# Fitting a nanobody to a spore coat protein U domain

The target is a spore coat protein U domain-containing protein from a Vulcanimicrobiota bacterium. The starting nanobody sits against a patch made largely of its strands. Every structure and binding effect described here is inferred by computation, and none is measured.

Target sequence: MHRPLATVLLLTALVVPATARARNVSRFGVNIISCVVNSNGGNLTNGVNLVYYNTHDSAATEVDFRVNYKGQHYLLIDKGTFTRGAQINHNLTNSLTGQPWYGPAPKLCRVERVYLANGTALY

Starting nanobody: QVQLQESGGGLVQAGGSLRLSCVASGRISSDSSLVWFRQAPGKERKFVAAILRGDTFYAESVKGRFTISRDNAKNTVHLQMNSLKPEDTAVYYCHSFNAYTGEQYWGKGTQVTVSS

Computed backbone of the complex, before any changes:
């Protein structure tokens, strides 16, 4: 019968790896909070309202979103200066189709690419 | 299939407070955001507040007046609305959204009316 969880404590005291957090933060460091079809005041729109934030210390200068709507994939690009922790609430339209989007929300909205002000690009 | 049901709406004088609740009929993934939207007559639906894994987010127009919170044991999200203004008058919708799977649910809404 052995005593101490102190041996276990020695292991835990040495390392807290960032990957052990398992917080389901996007691997791009940009988290999507909401992604819904934007009906834009009675005109059908072909895009989404995206609410998201950047977790990087460097500002994000571009975030590319991959959106799956009714089986088709679209790239929606948001450009700006998105500092760490700033909540971004933008309407993004796809420029590739005239097809109107109306409910339901997209099947998937995910970050595809992030460009940081420090020159880093994340895929 | 999960159903969301809002409650706590009503008529209140400007400067007053209301507490909205949204109860889910089943488990919502911990990876899902829980979101309040509102829609005034003739206007598009607008983001109000969200909670995602304990982090809270607010539209600029409600920061400092509204507080979102989640009670995991009761499968409930709340919106505490203080210092209400006539411009807060809308139908308030509860929404859950999972950005990784696309799973989503909407409530049917609860009316909030703020009289001057």
């Amino acid at each position: 019968m052995h005593r101490p969880l102190a041996t276990v404590l020695l292991l835990t005291a040495l390392v807290v790896p960032a990957t052990a957090r398992a917080r389901n933060v996007s691997r791009f460091g940009v988290n999507i909070i909401s992604c819904v079809v934007n009906s834009n005041g009675g005109n059908l729109t072909n895009g989404v309202n995206l609410v998201y934030y950047n977790t990087h210390d460097s500002a994000a200068t571009e975030v590319d979103f991959r959106v799956n709507y009714k089986g088709q994939h679209y790239l929606l690009i948001d450009k700006g200066t998105f500092t760490r922790g700033a909540q971004i609430n933008h309407n993004l339209t796809n420029s590739l189709t005239g097809q109107p989007w109306y409910g339901p929300a997209p099947k998937l909205c995910r970050v595809e690419r992030v460009y940081l002000a420090n020159g880093t690009a994340l895929y | 299939q999960v159903q969301l049901q809002e409650s706590g709406g009503g008529l209140v004088q400007a400067g007053g407070s209301l507490r909205l609740s949204c109860v889910a009929s089943g488990r919502i993934s911990s990876d899902s955001s829980l979101v309040w939207f509102r829609q005034a007559p003739g206007k598009e639906r607008k983001f109000v507040a969200a909670i995602l894994r304990g982090d809270t987010f607010y539209a600029e127009s409600v920061k400092g007046r509204f507080t979102i919170s989640r009670d995991n044991a009761k499968n409930t999200v709340h919106l505490q609305m203080n210092s209400l203004k006539p411009e807060d008058t809308a139908v308030y919708y509860c929404h859950s959204f999972n950005a990784y799977t696309g799973e989503q649910y909407w409530g049917k809404g609860t009316q909030v009316t703020v009289s001057s």

Numbering runs sequentially along each chain, without an antibody numbering scheme. At the outset, the binder's Ser33, Phe97 and Ala99 meet the target strand spanning Ile32 to Cys35, while Phe57 and Tyr58 in CDR2 reach target Gln87. Each round mutates the best design so far, called the parent, and is compared with it.

## Round 1: F57M

Is predicted binding gained or reduced with F57M?

Prediction: Reduced.

The parent's Phe57 rests against target Ile33, Tyr53 and Gln87. With methionine, the binder has no reliable placement. A flexible chain may replace the flat ring poorly in this setting. The parent stays.

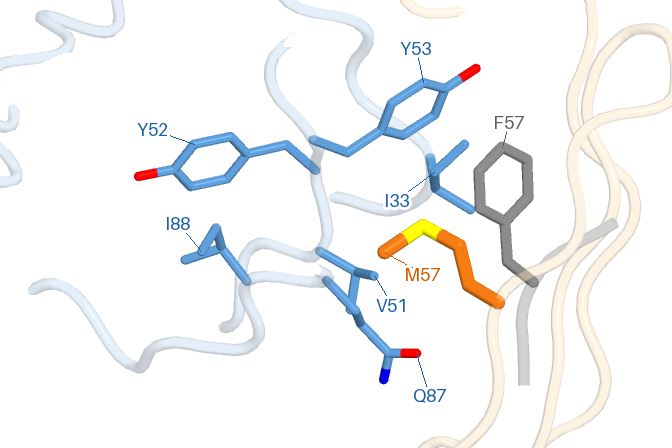
F57M near target Ile33, Tyr53 and Gln87, with the old side chain in gray, the new one in orange and target residues in blue. The close-ups each come from a single predicted structure, whose polar contacts are dashed; the text counts only contacts that most of the models share.

## Round 2: V35L, F97R and Y100P

Which better describes the V35L, F97R and Y100P variant in the model: a stronger binder than the parent, or a weaker one?

Prediction: A weaker one.

The binder's Val35 (CDR1) and Tyr100 (CDR3) only graze the target, but Phe97 (CDR3) covers target Ile32, Ser34, Cys35 and Cys109. The variant finds no dependable pose. A charge on that mostly nonpolar patch could be costly, though the three mutations cannot be separated. None is kept.

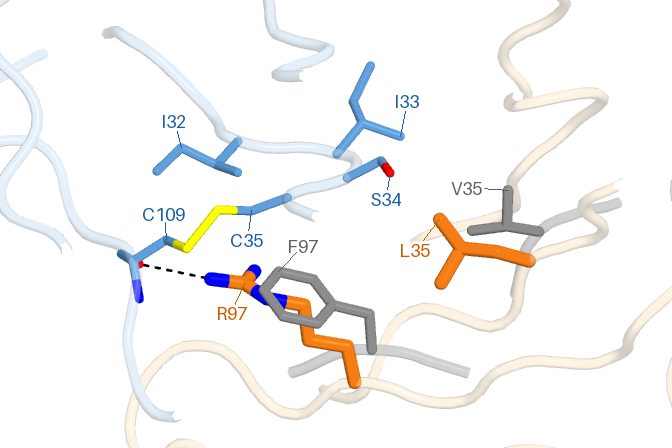
F97R and V35L beside target Ile32, Ile33, Ser34, Cys35 and Cys109.

## Round 3: F97N

Does F97N reduce the binder's predicted affinity for the target?

Prediction: Yes, affinity seems to decrease.

Changing position 97 alone is enough to leave the pose uncertain. Small, polar asparagine probably cannot cover target Ile32 and the two cysteines as the ring does. Phe97 stays.

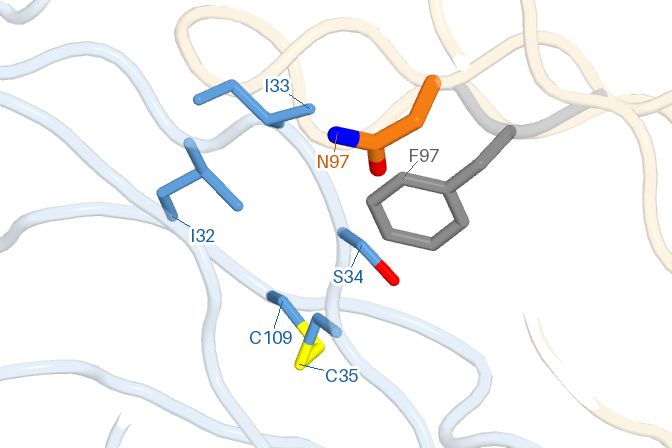
F97N beside target Ile32, Ser34, Cys35 and Cys109.

## Round 4: A99Q

Would you classify modelled binding with A99Q as increased, decreased or unchanged?

Prediction: Increased, by a large margin.

Ala99 in CDR3 simply leans on target Ile32. Glutamine lies against target Asn31 and hydrogen-bonds to both that residue and the Ile32 backbone. Its length and amide tip seem well matched to these polar partners. Elsewhere, binder Asp55 gains a hydrogen bond to target Asn24, and binder Tyr100 settles against target Ser26. This variant becomes the parent.

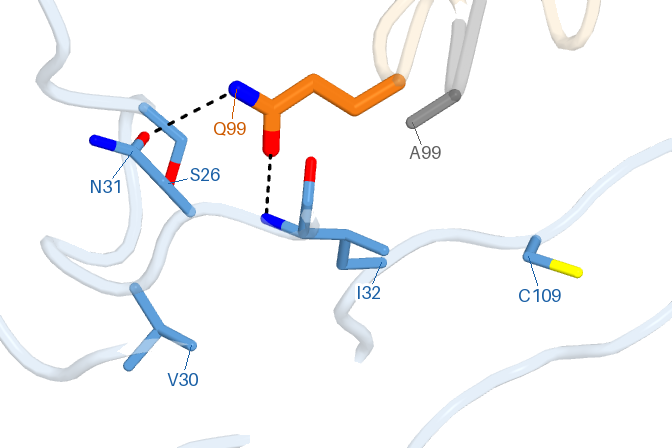
A99Q with target Ser26, Val30, Asn31 and Ile32.

## Round 5: D55I, Q99S and Q104R

Is computed binding gained or reduced with D55I, Q99S and Q104R?

Prediction: Reduced, sharply.

All three replaced residues make hydrogen bonds in the parent: Asp55 to target Asn24, Gln99 to Asn31 and Ile32, and Gln104 to the Pro106 backbone. Isoleucine has no polar tip, serine has less reach, and arginine adds length and charge. No credible pose emerges, and any of these could be responsible. The parent stands.

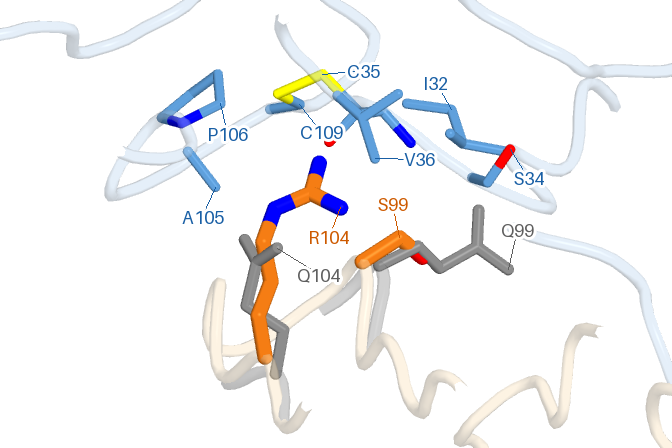
Q99S and Q104R, with the variant laid onto the parent's pose, near target Ile32, Cys35, Ala105 and Pro106.

## Round 6: Q99Y

Is the Q99Y variant expected to be a stronger binder than the parent, or a weaker one?

Prediction: A much weaker one.

The model can no longer place the binder with confidence. Tyrosine can form hydrogen bonds, but its bulky, rigid ring probably cannot reproduce glutamine's fit against target Asn31 and the Ile32 backbone. Gln99 is retained.

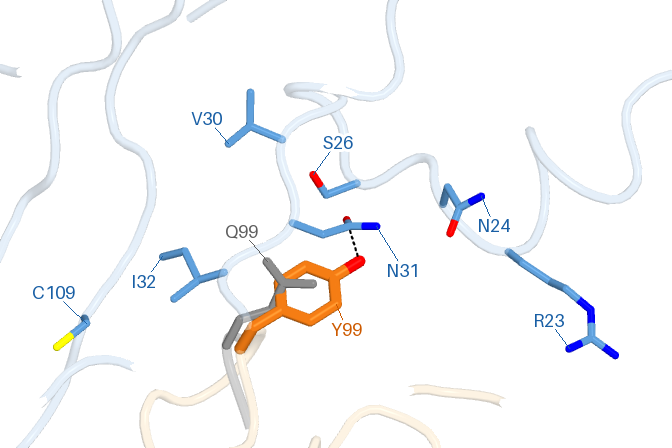
Q99Y near target Ser26, Val30, Asn31 and Ile32.

## Round 7: Y100F

Does Y100F reduce predicted affinity?

Prediction: No, affinity seems to increase.

Removing the hydroxyl costs a hydrogen bond to the backbone of target Val25, while the ring stays against Ser26. Binder Asp55 also loses its bond to target Asn24. These contacts do not explain the gain, although phenylalanine may be easier to shield from water. Phe100 joins Gln99 in the new parent.

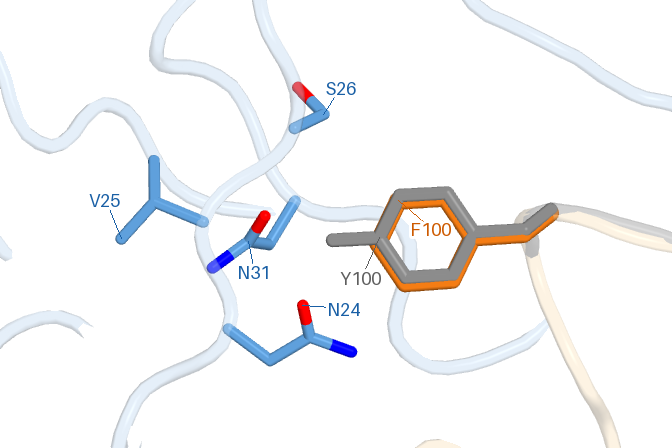
Y100F beside target Asn24, Val25, Ser26 and Asn31.

## Round 8: F57Y and Q99I

With F57Y and Q99I, is modelled binding increased, decreased or unchanged?

Prediction: Decreased, greatly.

Tyrosine adds a hydroxyl to the ring facing target Ile33, Tyr53 and Gln87, while isoleucine removes the amide that bonds to Asn31 and Ile32. The pose becomes unreliable. Losing that amide is a plausible cause, so this pair says little about tyrosine itself. Both are discarded.

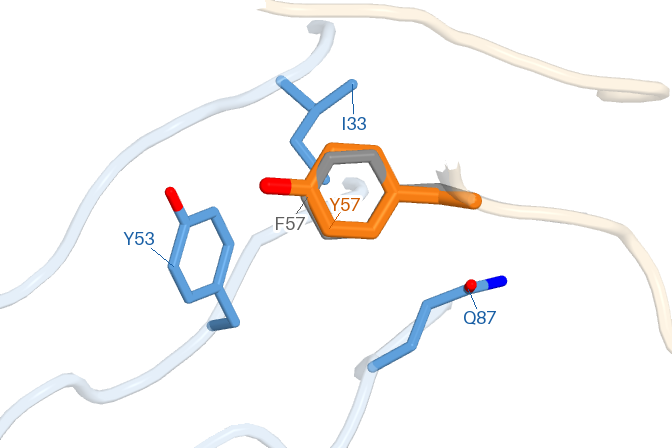
F57Y, with the variant laid onto the parent's pose, near target Ile33, Tyr53 and Gln87.

## Round 9: F57Q and Y58F

Is predicted binding gained or reduced with F57Q and Y58F?

Prediction: Reduced, by a wide margin.

The binder adopts a different pose. Position 57 leaves target Ile33, Tyr53 and Gln87 for Tyr74 and Leu96, and Phe58 holds no lasting contact. Tyr58 bonds to target Gln87 through its own backbone, so that loss probably reflects the move more than the missing hydroxyl. The parent is unchanged.

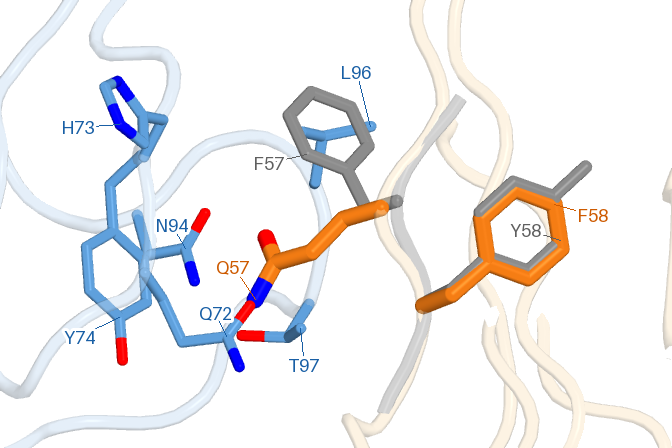
F57Q and Y58F, with the old binder laid onto the new pose, near target Tyr74, Asn94 and Leu96.

## Round 10: F57Q

Does the model make the variant with only F57Q a stronger binder than the parent, or a weaker one?

Prediction: A far weaker one.

The binder again relocates, with Gln57 touching target Tyr74 and hydrogen-bonding to Asn94. Y58F is therefore not needed for such a move. In this parent, the Phe57 ring appears to help hold the binder at its site, and it stays.

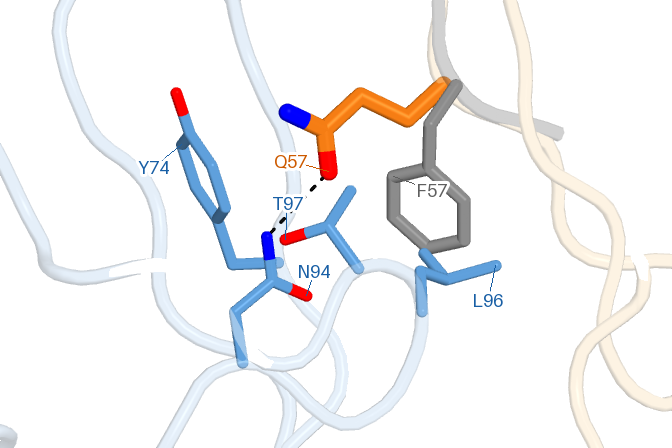
F57Q, with the old binder laid onto the new pose, near target Tyr74, Asn94 and Leu96.

## Round 11: R53H, F97W and Q99L

Do R53H, F97W and Q99L together reduce computed affinity?

Prediction: Yes, affinity seems to fall steeply.

In CDR2, His53 gives up arginine's faint contact with target Arg23 and Asn24. Trp97 keeps target Ile32 and reaches Cys109, but leaves Ser34 and Cys35. Leu99 only brushes Ile32 and cannot make glutamine's hydrogen bonds. Binder Phe37 and Phe100 also lose contacts, suggesting a generally looser fit with no single proven cause. The parent stays.

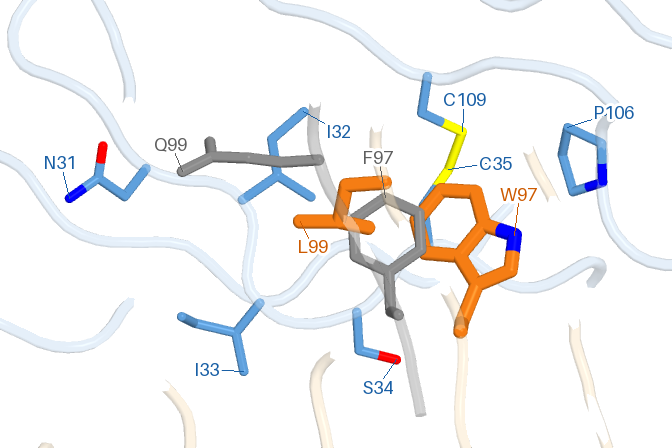
F97W and Q99L beside target Asn31, Ile32, Ser34, Cys35 and Cys109.

## Round 12: Q104D

Would you classify predicted binding with Q104D as increased, decreased or unchanged?

Prediction: Decreased.

Gln104 in CDR3 lies against target Ala105 and hydrogen-bonds to the Pro106 backbone. Aspartate hardly reaches Ala105 and loses the bond, probably because it is shorter and cannot donate to a backbone carbonyl. Gln104 is kept.

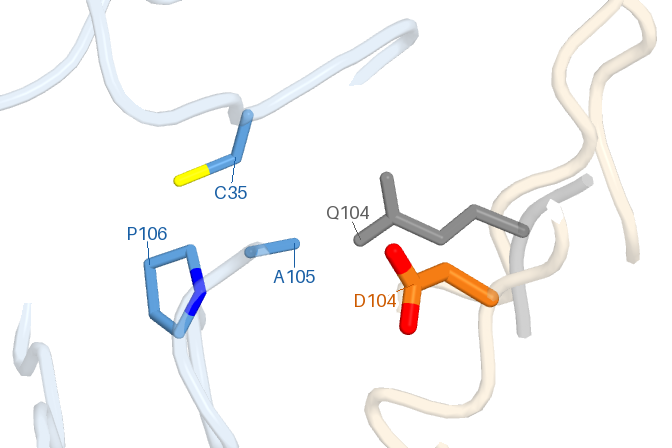
Q104D near target Cys35, Ala105 and Pro106.

## Round 13: R53G

Is modelled binding gained or reduced with R53G?

Prediction: Neither; it is about the same.

Binder Arg53 only skims target Arg23 and Asn24, and glycine still skims Asn24. Binder Phe97 slips off target Cys35 without evident cost. The arginine seems to contribute little, but removing it brings no advantage, so the parent stands.

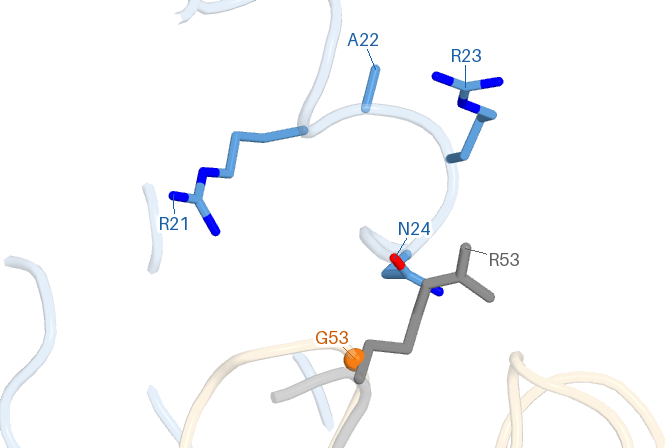
R53G near target Arg21, Arg23 and Asn24.

## Round 14: L52F and R53Y

Is the L52F and R53Y variant predicted to be a stronger binder than the parent, or a weaker one?

Prediction: A stronger binder.

Two marginal CDR2 positions now engage. Where Leu52 only grazes target Tyr53, Phe52 presses against it and against Val25, Asn31 and Ile33. The binder's new Tyr53 lies along target Arg23 and Val25. Binder Val35, Asp55 and Trp106 also gain contacts, while Phe97 loses target Ser34 and Cys35. Broader coverage by the rings may explain the gain, though neither can be credited alone. Both enter the parent.

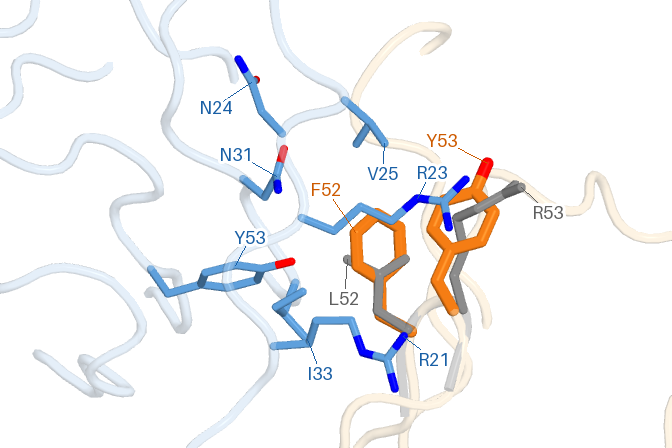
L52F and R53Y among target Arg23, Val25, Asn31, Ile33 and Tyr53.

## Round 15: Y53G and F57Q

Do Y53G and F57Q reduce expected affinity?

Prediction: Yes, affinity seems to drop sharply.

Gly53 abandons target Arg23 and Val25 and scarcely meets Asn24. Gln57 keeps target Gln87 but loses Ala20, Ile33 and Tyr53. The pose shifts, and binder Phe52 trades target Val25 for Asn24. A new hydrogen bond from binder Asp55 to target Tyr53 apparently cannot offset the loss of two rings. Neither mutation is kept.

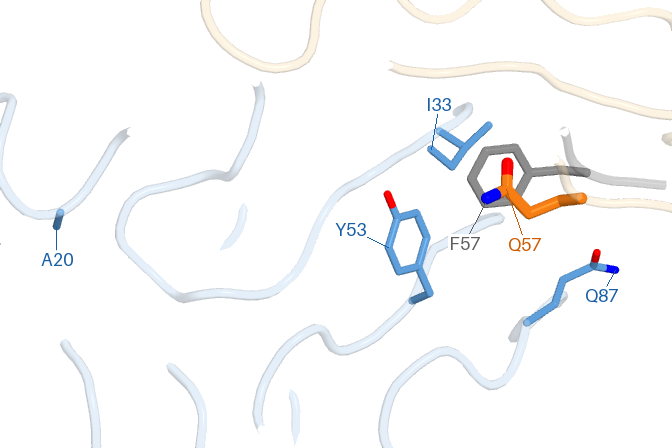
F57Q near target Ala20, Ile33, Tyr53 and Gln87.

## Round 16: F52L, F57Q and G102F

With F52L, F57Q and G102F, is computed binding increased, decreased or unchanged?

Prediction: Increased.

Gly102 in CDR3 has no stable contact, whereas Phe102 spreads across target Lys107, Leu108, Cys109 and Arg110. Framework Arg45 gains hydrogen bonds to target Val37 and Ser39. CDR2 covers less: Leu52 retains only target Asn31, and Gln57 keeps Ile33 and Gln87. The new ring may anchor the binder well enough to make Phe57 dispensable, but no variant tests G102F alone. All three mutations are kept.

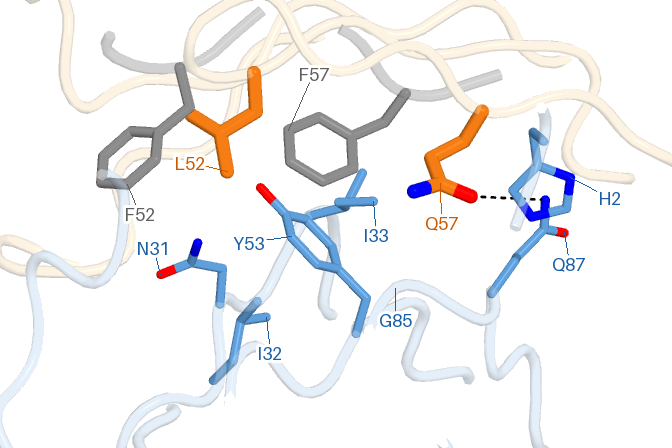
F57Q and F52L near target Asn31, Ile33, Tyr53 and Gln87.

## What this target wants from a binder

The round 16 variant is the best overall, with a confidently modelled interface and predicted binding far better than the start's. It carries R53Y, F57Q, A99Q, Y100F and G102F, with position 52 back to leucine.

Final nanobody: QVQLQESGGGLVQAGGSLRLSCVASGRISSDSSLVWFRQAPGKERKFVAAILYGDTQYAESVKGRFTISRDNAKNTVHLQMNSLKPEDTAVYYCHSFNQFTFEQYWGKGTQVTVSS

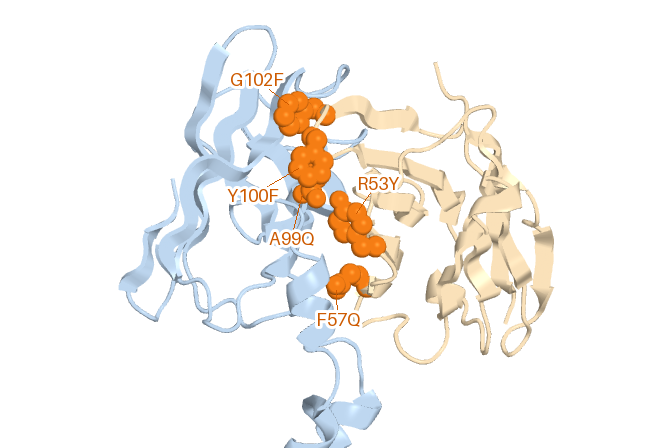
The whole final complex, with the target in pale blue, the binder in pale orange and side chains that differ from the start as orange spheres.

The predictions favor a CDR3 that combines nonpolar rings with well-placed amides. Phe97 covers target Ile32 to Cys35, and Phe100 meets Val25 and Ser26. Gln99, the largest gain from a single mutation, bonds to target Asn31 and the Ile32 backbone. Gln104 also bonds to the target backbone, at Cys35 in the final design. Phe102 against target Lys107 to Arg110 and binder Tyr53 against Val25 and Asn31 look useful, though each arrives with other mutations.

Binder Ser33 and Tyr58 add hydrogen bonds to target Ile33 and Gln87, while framework Phe37, Arg45, Phe47 and Trp106 extend the interface.

The predictions argue against a small polar residue at binder position 97, a bulky ring at 99 and a short acid at 104. Position 57 depends on context: they favor keeping its phenylalanine unless the binder gains a hold elsewhere.